Designing a minibinder against the glycine cleavage system H protein from Galdieria

Target, glycine cleavage system H protein: MLRYTLCSKGWSLRHPSRILQTYRNFSSGNRKYATTHEWIKVEDNVGTVGISKHAAEELGEVVYVDLPEKGLDLEAKSTFGAVESVKAASDVYSPVSGQVLDINSKLQEDPSLINKDSLGEGWLIKLKIQNPKELDQLMDEVAYLETTQEKSSH
Starting minibinder: EIEIIIEIVEEIIKAAPASQRYRIFIIIFRIIMKYLRKQGKGRRSRERIREVISRLRKIYKRYINQ

Here is the predicted structure of the unmutated complex.
């Protein structure tokens, strides 16, 4: 009986983390999306902004990125730069109001990072968010994906 | 001169087999971008780069896509 007593002393026979599983089943660490295909991911009032995987695929091979200077104040839905591919150019718009804290200088040397990893290393700018309520006007990932999969056969 | 570079690219693409034009074009495009970025980083340089991209995109549309 000593084995049972020692094992039941509150060790790794912990009950399954139902709460953690439930928390994981609800989305966490989400990106929010603009209808113009930019995403924003927020940590501590800093938003990282890039373009969706769908937008990167639609553009094709990216060859140049035009980004703003640090310190520029952006308004929600205003253009902050452009992404140029072999076949197309696309302006990029800020999802929220904020001040540019950083730009992805790696894109100057390798713009194809946008194609390789649009959601990660292909980020464009980092913003100090001025109005967090503007995030509520953006789509979550599920809603965004639905917009990209609807027929636009006109 | 940029116009000479664009002319050379066009002739290279026209001479290439149709099945290889895209790959060759991408290689040339990347070489031109690397060259232009070395010329400077000012606003004038960015405007010139975007003009060259626009011109190269016309070659892409004419001989490679559609």
């Amino acid at each position: 009986m000593l084995r049972y007593t020692l094992c039941s002393k509150g060790w790794s026979l912990r009950h399954p983390s139902r709460i953690l599983q439930t928390y994981r089943n609800f989305s966490s660490g989400n990106r929010k999306y603009a209808t113009t295909h930019e995403w924003i991911k927020v940590e501590d009032n800093v938003g990282t902004v890039g373009i969706s995987k769908h937008a990167a695929e639609e553009l094709g091979e990216v060859v140049y990125v035009d980004l703003p200077e640090k310190g520029l104040d952006l308004e929600a839905k205003s253009t902050f730069g452009a992404v140029e591919s072999v076949k197309a150019a696309s302006d990029v718009y800020s999802p929220v109001s904020g001040q540019v804290l950083d730009i992805n200088s790696k894109l100057q040397e390798d713009p194809s990072l946008i194609n390789k990893d649009s959601l990660g290393e292909g980020w464009l700018i980092k913003l100090k968010i001025q109005n967090p309520k503007e995030l509520d006007q953006l789509m979550d990932e599920v809603a965004y994906l639905e917009t990209t999969q609807e027929k636009s056969s006109h | 001169e940029i116009e000479i570079i664009i002319e050379i690219v066009e002739e290279i693409i026209k001479a290439a087999p149709a099945s290889q034009r895209y790959r060759i074009f991408i290689i040339i495009f990347r070489i031109i971008m690397k060259y232009l970025r070395k010329q400077g980083k000012g606003r004038r340089s960015r405007e010139r780069i975007r003009e060259v991209i626009s011109r190269l995109r016309k070659i892409y549309k004419r001989y490679i896509n559609q």

The structures described here, and every statement about stronger or weaker binding, are computational predictions, not laboratory measurements.

The first mutant carried one substitution in the starting design, R57Y, and it was predicted to be deleterious. R57 sits on the binder's helix 3, where it formed a salt bridge with target E84, hydrogen-bonded through its side chain to the backbone of S85 and A88, and lay against V86, K87 and A88. With Y57 the model gave no reliable placement at the interface. Tyrosine has no positive charge to offer E84, which probably accounts for some of the loss. The starting design remained the best.

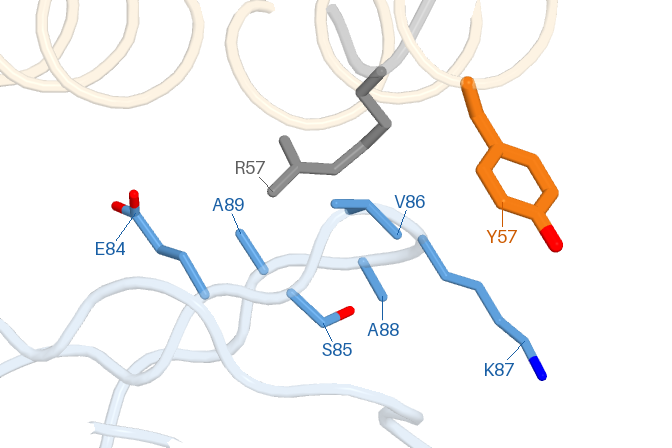
R57Y on the binder, with the old side chain in gray, the new one in orange and target residues E84 to A89 in blue. The close-ups each come from a single predicted structure, whose polar contacts are dashed; the description keeps to bonds found in a majority of the models.

The second mutant combined I49Q, R57L and K61D, all on helix 3, and was computed to be strongly unfavorable. I49 had rested against target Y64, R57 had made the contacts just described, and K61 had only grazed K87. None of the three new side chains could be placed with confidence. Leucine, like tyrosine, cannot replace the charge of R57, but the three changes came together and their shares cannot be separated. The starting design was kept.

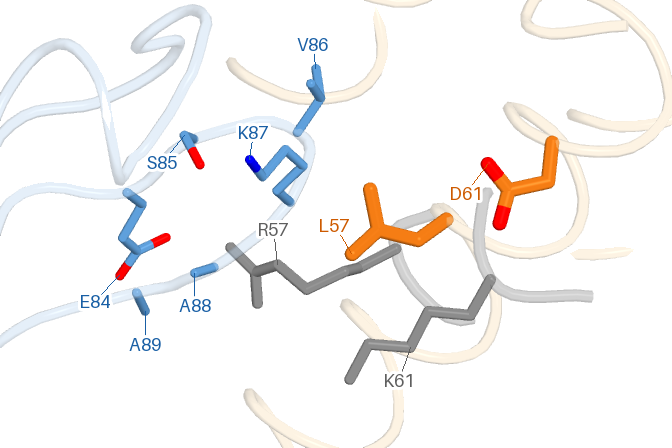
R57L and K61D near target residues E84 to A89.

Next came R46K, tested alone on the starting design and predicted to be neutral. R46, on helix 3, made a salt bridge with target D66, and K46 made the same one. Both side chains are positively charged, which likely explains the small effect. Elsewhere, binder R37 picked up a side-chain hydrogen bond to the backbone of V63 and a contact with P111, with no clear gain in predicted binding. The substitution was not carried forward.

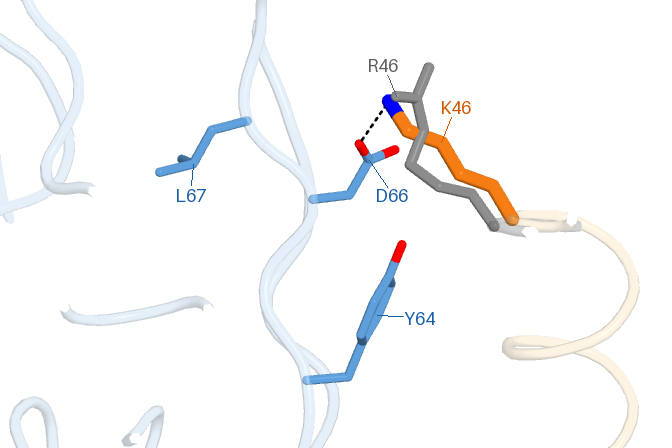
R46K beside target residues Y64, D66 and L67.

I26V, a single substitution on helix 2, was predicted to be beneficial. I26 had touched target E61 and V86, while the smaller V26 kept only E61 in this model. Around it, binder Y22 came to rest on E61, and R30 reached V63 and S112. Those neighboring contacts may offset what the shorter side chain gave up, though the contacts alone don't settle the matter. The mutant became the best design so far, so V26 was carried forward.

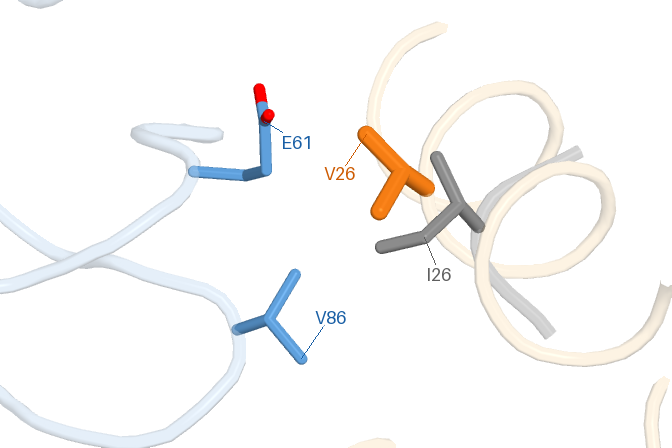
I26V with target residues E61 and V86.

The following mutant added F29D, K34R and I49L to that design and was computed to be highly unfavorable. F29, on helix 2, had packed against target V63 and V86; K34, also on helix 2, had paired with E109; and I49 had sat against Y64. The model placed none of the replacements reliably. Putting a negative charge where a phenylalanine had met two valines is a plausible problem, but the mutant does not isolate it. The best design so far stayed as it was.

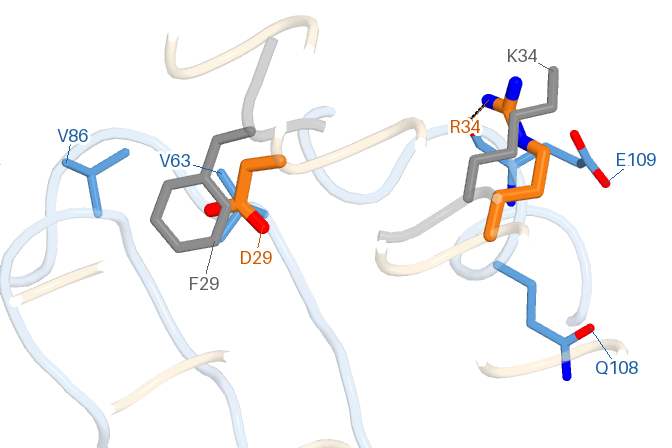
F29D and K34R near target residues V63, V86, Q108 and E109.

Another triple mutant, F29M with K34R and R37A, was predicted to be beneficial. M29 kept the contacts with target V63 and V86, as expected of another nonpolar side chain. R34 still lay against E109, though without the salt bridge K34 had made. A37 kept a contact with Q108 but gave up R37's contact with Y64 and its side-chain hydrogen bond to the backbone of V65. Binder R57 also gained a hydrogen bond to the backbone of V86. No single change can be credited, and all three were carried forward.

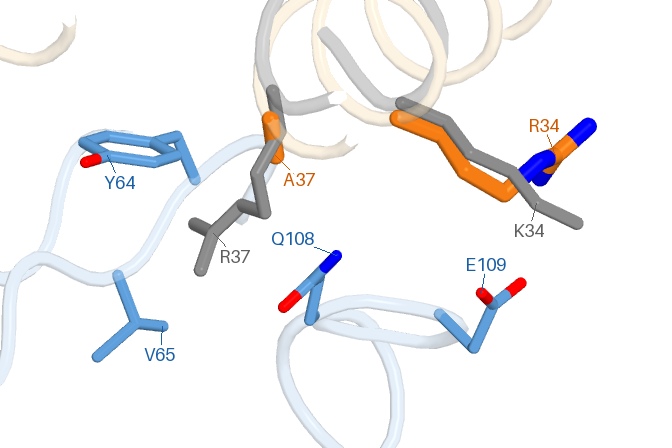
R37A and K34R near target residues Y64, V65, Q108 and E109.

K38R, made alone on helix 2, was computed to be neutral. K38 formed a salt bridge with target E109, and R38 formed it too. As at position 46, exchanging one positive side chain for another seems to have preserved what mattered. R57 also gained a contact with V86, without a visible benefit. The best design so far kept its lysine.

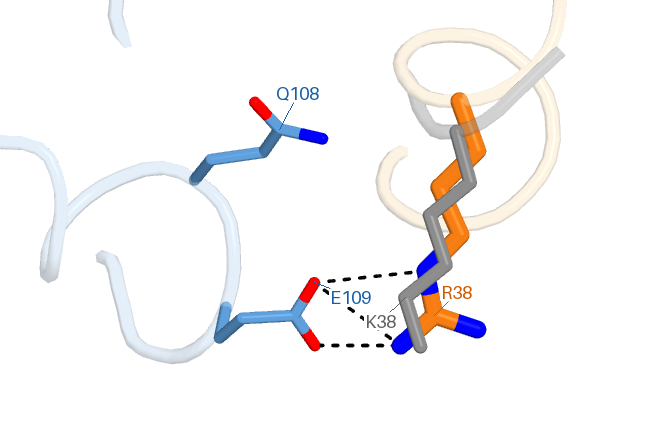
K38R beside target residues Q108 and E109.

At the same position, K38I was predicted to be deleterious. The salt bridge between K38 and target E109 disappeared, and I38 found no lasting contact with the target. An uncharged, nonpolar side chain has little to offer an acidic residue, which is the likeliest reading of this result. K38 was retained.

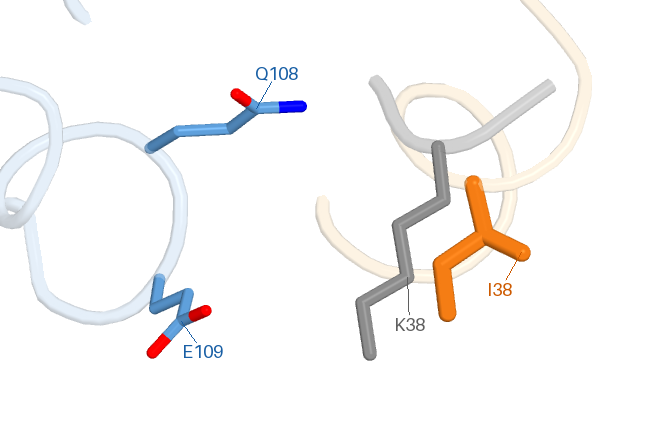
K38I beside target residues Q108 and E109.

F25Y, A37K and R57L were then combined, and this mutant was computed to be strongly unfavorable. On helix 2, F25 had packed against target V86 and A37 against Q108. On helix 3, R57 had held E84 by a salt bridge and the backbone of S85, V86 and A88 by side-chain hydrogen bonds. None of the new side chains had a reliable placement. Losing the charge at position 57 probably contributed, but the effects of F25Y and A37K remain unknown. The best design so far was unchanged.

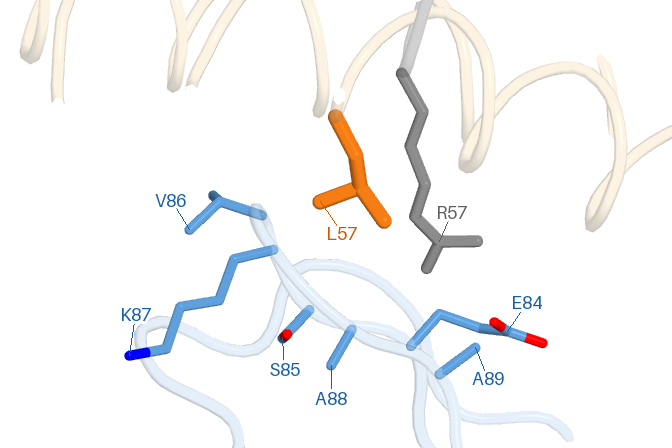
R57L near target residues E84 to A89.

R50Y, a single substitution on helix 3, was predicted to be beneficial. R50 had made salt bridges with target D66 and E84. Y50 gave those up, but it packed against Y64, D66 and E84 and hydrogen-bonded to D66. A likely reason is that tyrosine offers an aromatic surface to Y64 while its hydroxyl group still suits an acidic neighbor. This mutant became the best design so far, and Y50 was carried forward.

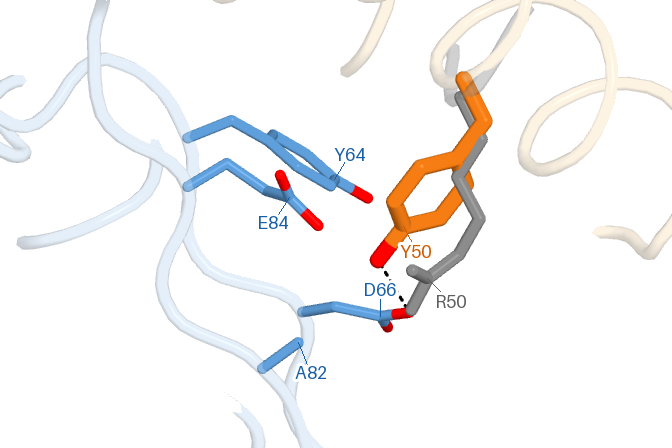
R50Y among target residues Y64, D66, A82 and E84.

The next mutant joined Y50N, I53V and R57M on helix 3 and was computed to be highly unfavorable. Y50 had the contacts just described, I53 had rested on target Y64 and E84, and R57 had its salt bridge with E84 and its hydrogen bonds to the backbone of S85 and A88. The model could not place any of the replacements with confidence. Asparagine has no aromatic ring and methionine has no charge, so both may have hurt, but the shares are not separable. Nothing was carried forward.

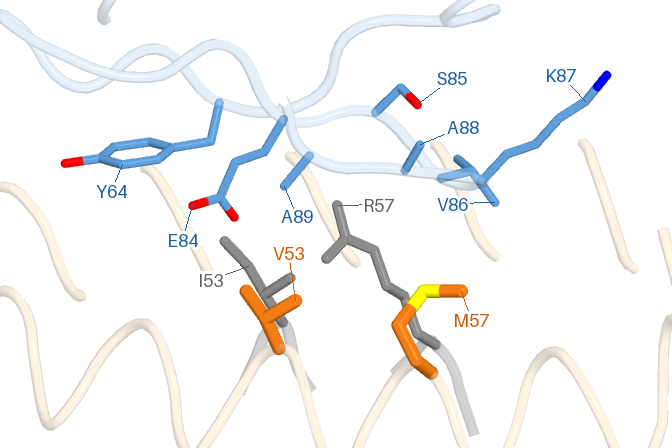
R57M and I53V near target residue Y64 and residues E84 to A89.

R46F, Y50F and I53A, again on helix 3, were made together and predicted to be strongly deleterious. F46 lost the salt bridge with target D66 and lay against A82 instead. F50 lost its contacts with Y64, D66 and E84 and moved to A89, while A53 did little more than brush E84. On helix 2, R30, R34 and A37 lost contacts with S112, E109 and Q108. The two phenylalanines lack the polar groups that had met D66, a probable part of the trouble. The best design so far stood.

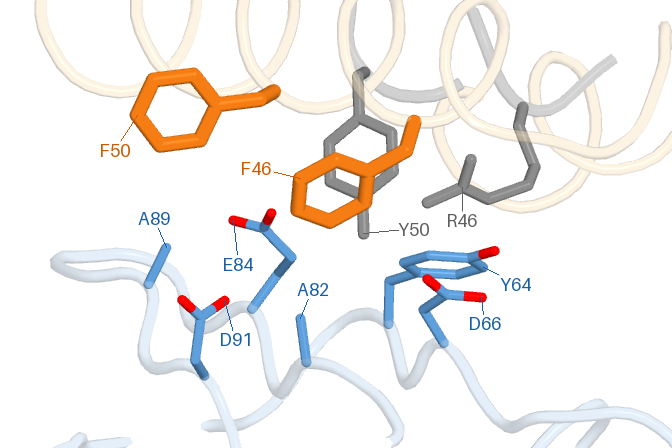
Y50F and R46F among target residues Y64, D66, A82, E84, A89 and D91.

R57I, tested alone, was computed to be unfavorable. The salt bridge from R57 to target E84 was lost, along with its hydrogen bonds to the backbone of S85 and A88 and its contacts with K87 and A88. I57 touched only V86, and binder M29 lost its own contact with that valine. Isoleucine can meet a nonpolar neighbor but cannot answer the charge on E84, a sensible explanation for the drop. R57 was kept.

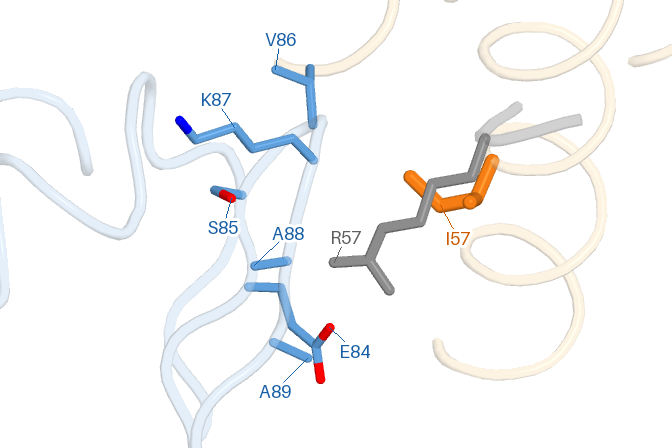
R57I near target residues E84 to A89.

A mutant with V26H, M33E and A37L, all on helix 2, was predicted to be highly deleterious. V26 had packed on target E61 and V86, M33 on V63 and Y64, and A37 on Q108. All three new side chains lacked a trustworthy placement. Glutamate brings a charge to a spot where methionine had met V63, which may be unfavorable, but the result belongs to the set. The best design so far did not change.

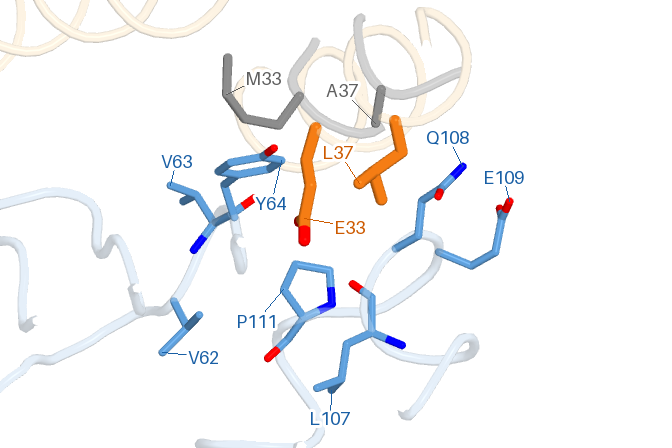
M33E and A37L, laid onto the earlier design's pose, near target residues V62 to Y64, L107 to E109 and P111.

F25S, a single substitution on helix 2, was computed to be unfavorable. F25 had packed against target V86, whereas S25 scarcely reached it. Y22 partly filled in, touching V86 and hydrogen-bonding through its side chain to the backbone of E61. Meanwhile R30 lost a hydrogen bond to N115, Y50 lost its contact with Y64, and I53 shifted from Y64 to V63. Serine is small and polar, so it probably makes a poor partner for a valine. F25 stayed.

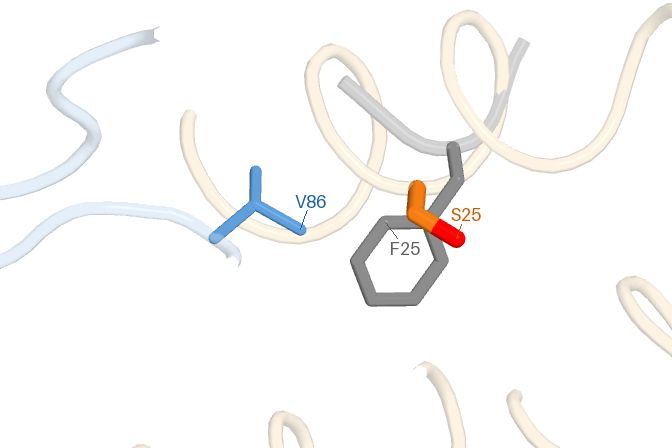
F25S beside target residue V86.

R46K was tried again, now on the improved design, and was predicted to be neutral. K46 kept the salt bridge with target D66 and also lay against it, while Y50 lost its packing contact with the same residue. The positive charge again appears to be what counts here. The best design so far kept R46.

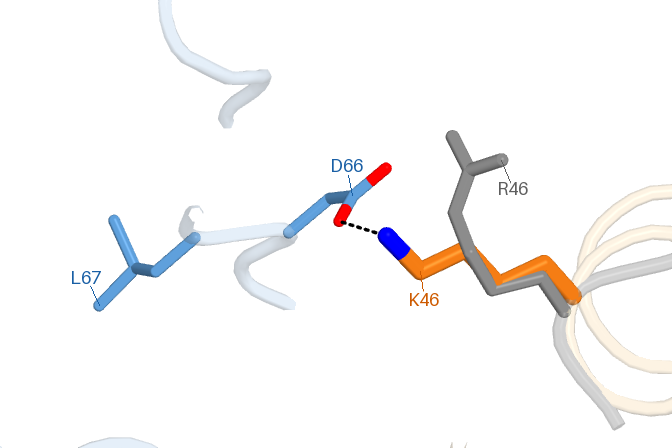
R46K beside target residues D66 and L67.

R30K, A37K and K38Q were combined on helix 2, and the mutant was computed to be strongly unfavorable. K30 kept the salt bridge with target E61 and gained a hydrogen bond to S112, but lost those R30 had made to N115 and the backbone of V62. K37 moved from Q108 to Y64. Q38 lost the salt bridge with E109 and had no lasting contact. Y22 and R34 also lost contacts, with E61 and E109. Glutamine's lack of charge fits the earlier result with K38I, but the three effects cannot be divided.

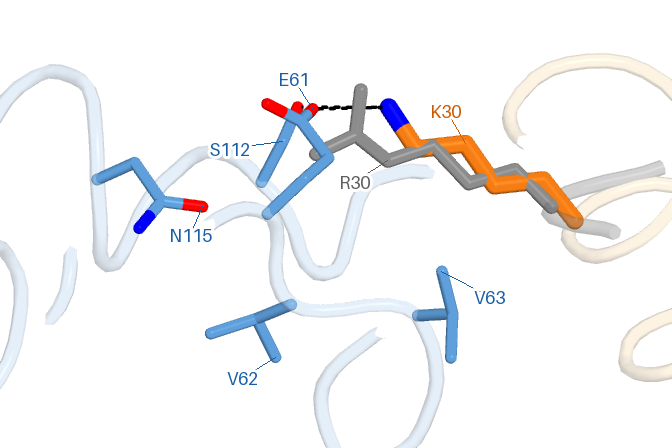
R30K near target residues E61, V62, V63, S112 and N115.

The best design overall was therefore the R50Y mutant, which carries I26V, F29M, K34R, R37A and R50Y and is predicted to bind far better than the starting design.

Best design: EIEIIIEIVEEIIKAAPASQRYRIFVIIMRIIMRYLAKQGKGRRSRERIYEVISRLRKIYKRYINQ

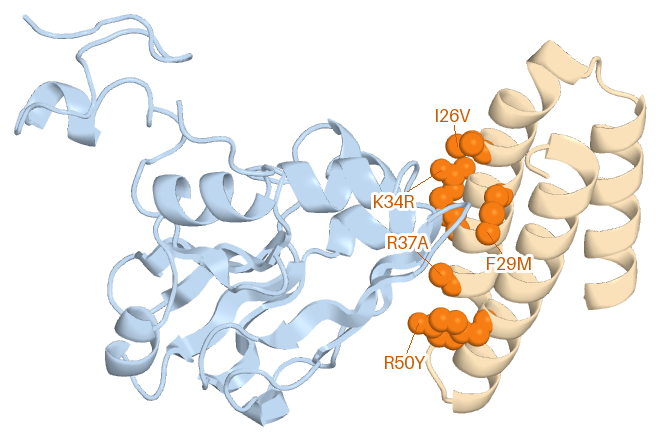
The whole complex, with the target in pale blue, the binder in pale orange and the side chains that differ from the start as orange spheres.

Taken together, the predictions favor a binder that answers this target's acidic residues with well-placed positive charges and its valines with nonpolar side chains. The clearest position is 57, facing E84 and the backbone of S85 and A88. It favors arginine: tyrosine and isoleucine each did worse alone, and leucine and methionine appeared only in mutants that failed badly in the predictions. Lysine was never tried there. Position 46, facing D66, accepts arginine or lysine, and so does position 38, facing E109, where isoleucine was unfavorable.

Charge is not the answer everywhere near an acid. At position 50, between Y64, D66 and E84, tyrosine was favored over arginine. Asparagine and phenylalanine there came only in poor combinations, so the value of tyrosine's ring and hydroxyl group remains an inference.

Beside V86, position 25 favors a large aromatic side chain over serine, and position 26 favors valine over isoleucine. Methionine at 29 is compatible with V63 and V86, and alanine at 37 and arginine at 34 are compatible with a good design, though their separate effects are unknown. I49, M33 and I53 supply nonpolar contacts around Y64, and every mutant that changed them did much worse, always alongside other substitutions. The sensible course is to avoid removing the charge at 57 or 38, to avoid a small polar residue at 25, and to be wary of acidic side chains at 29 and 33.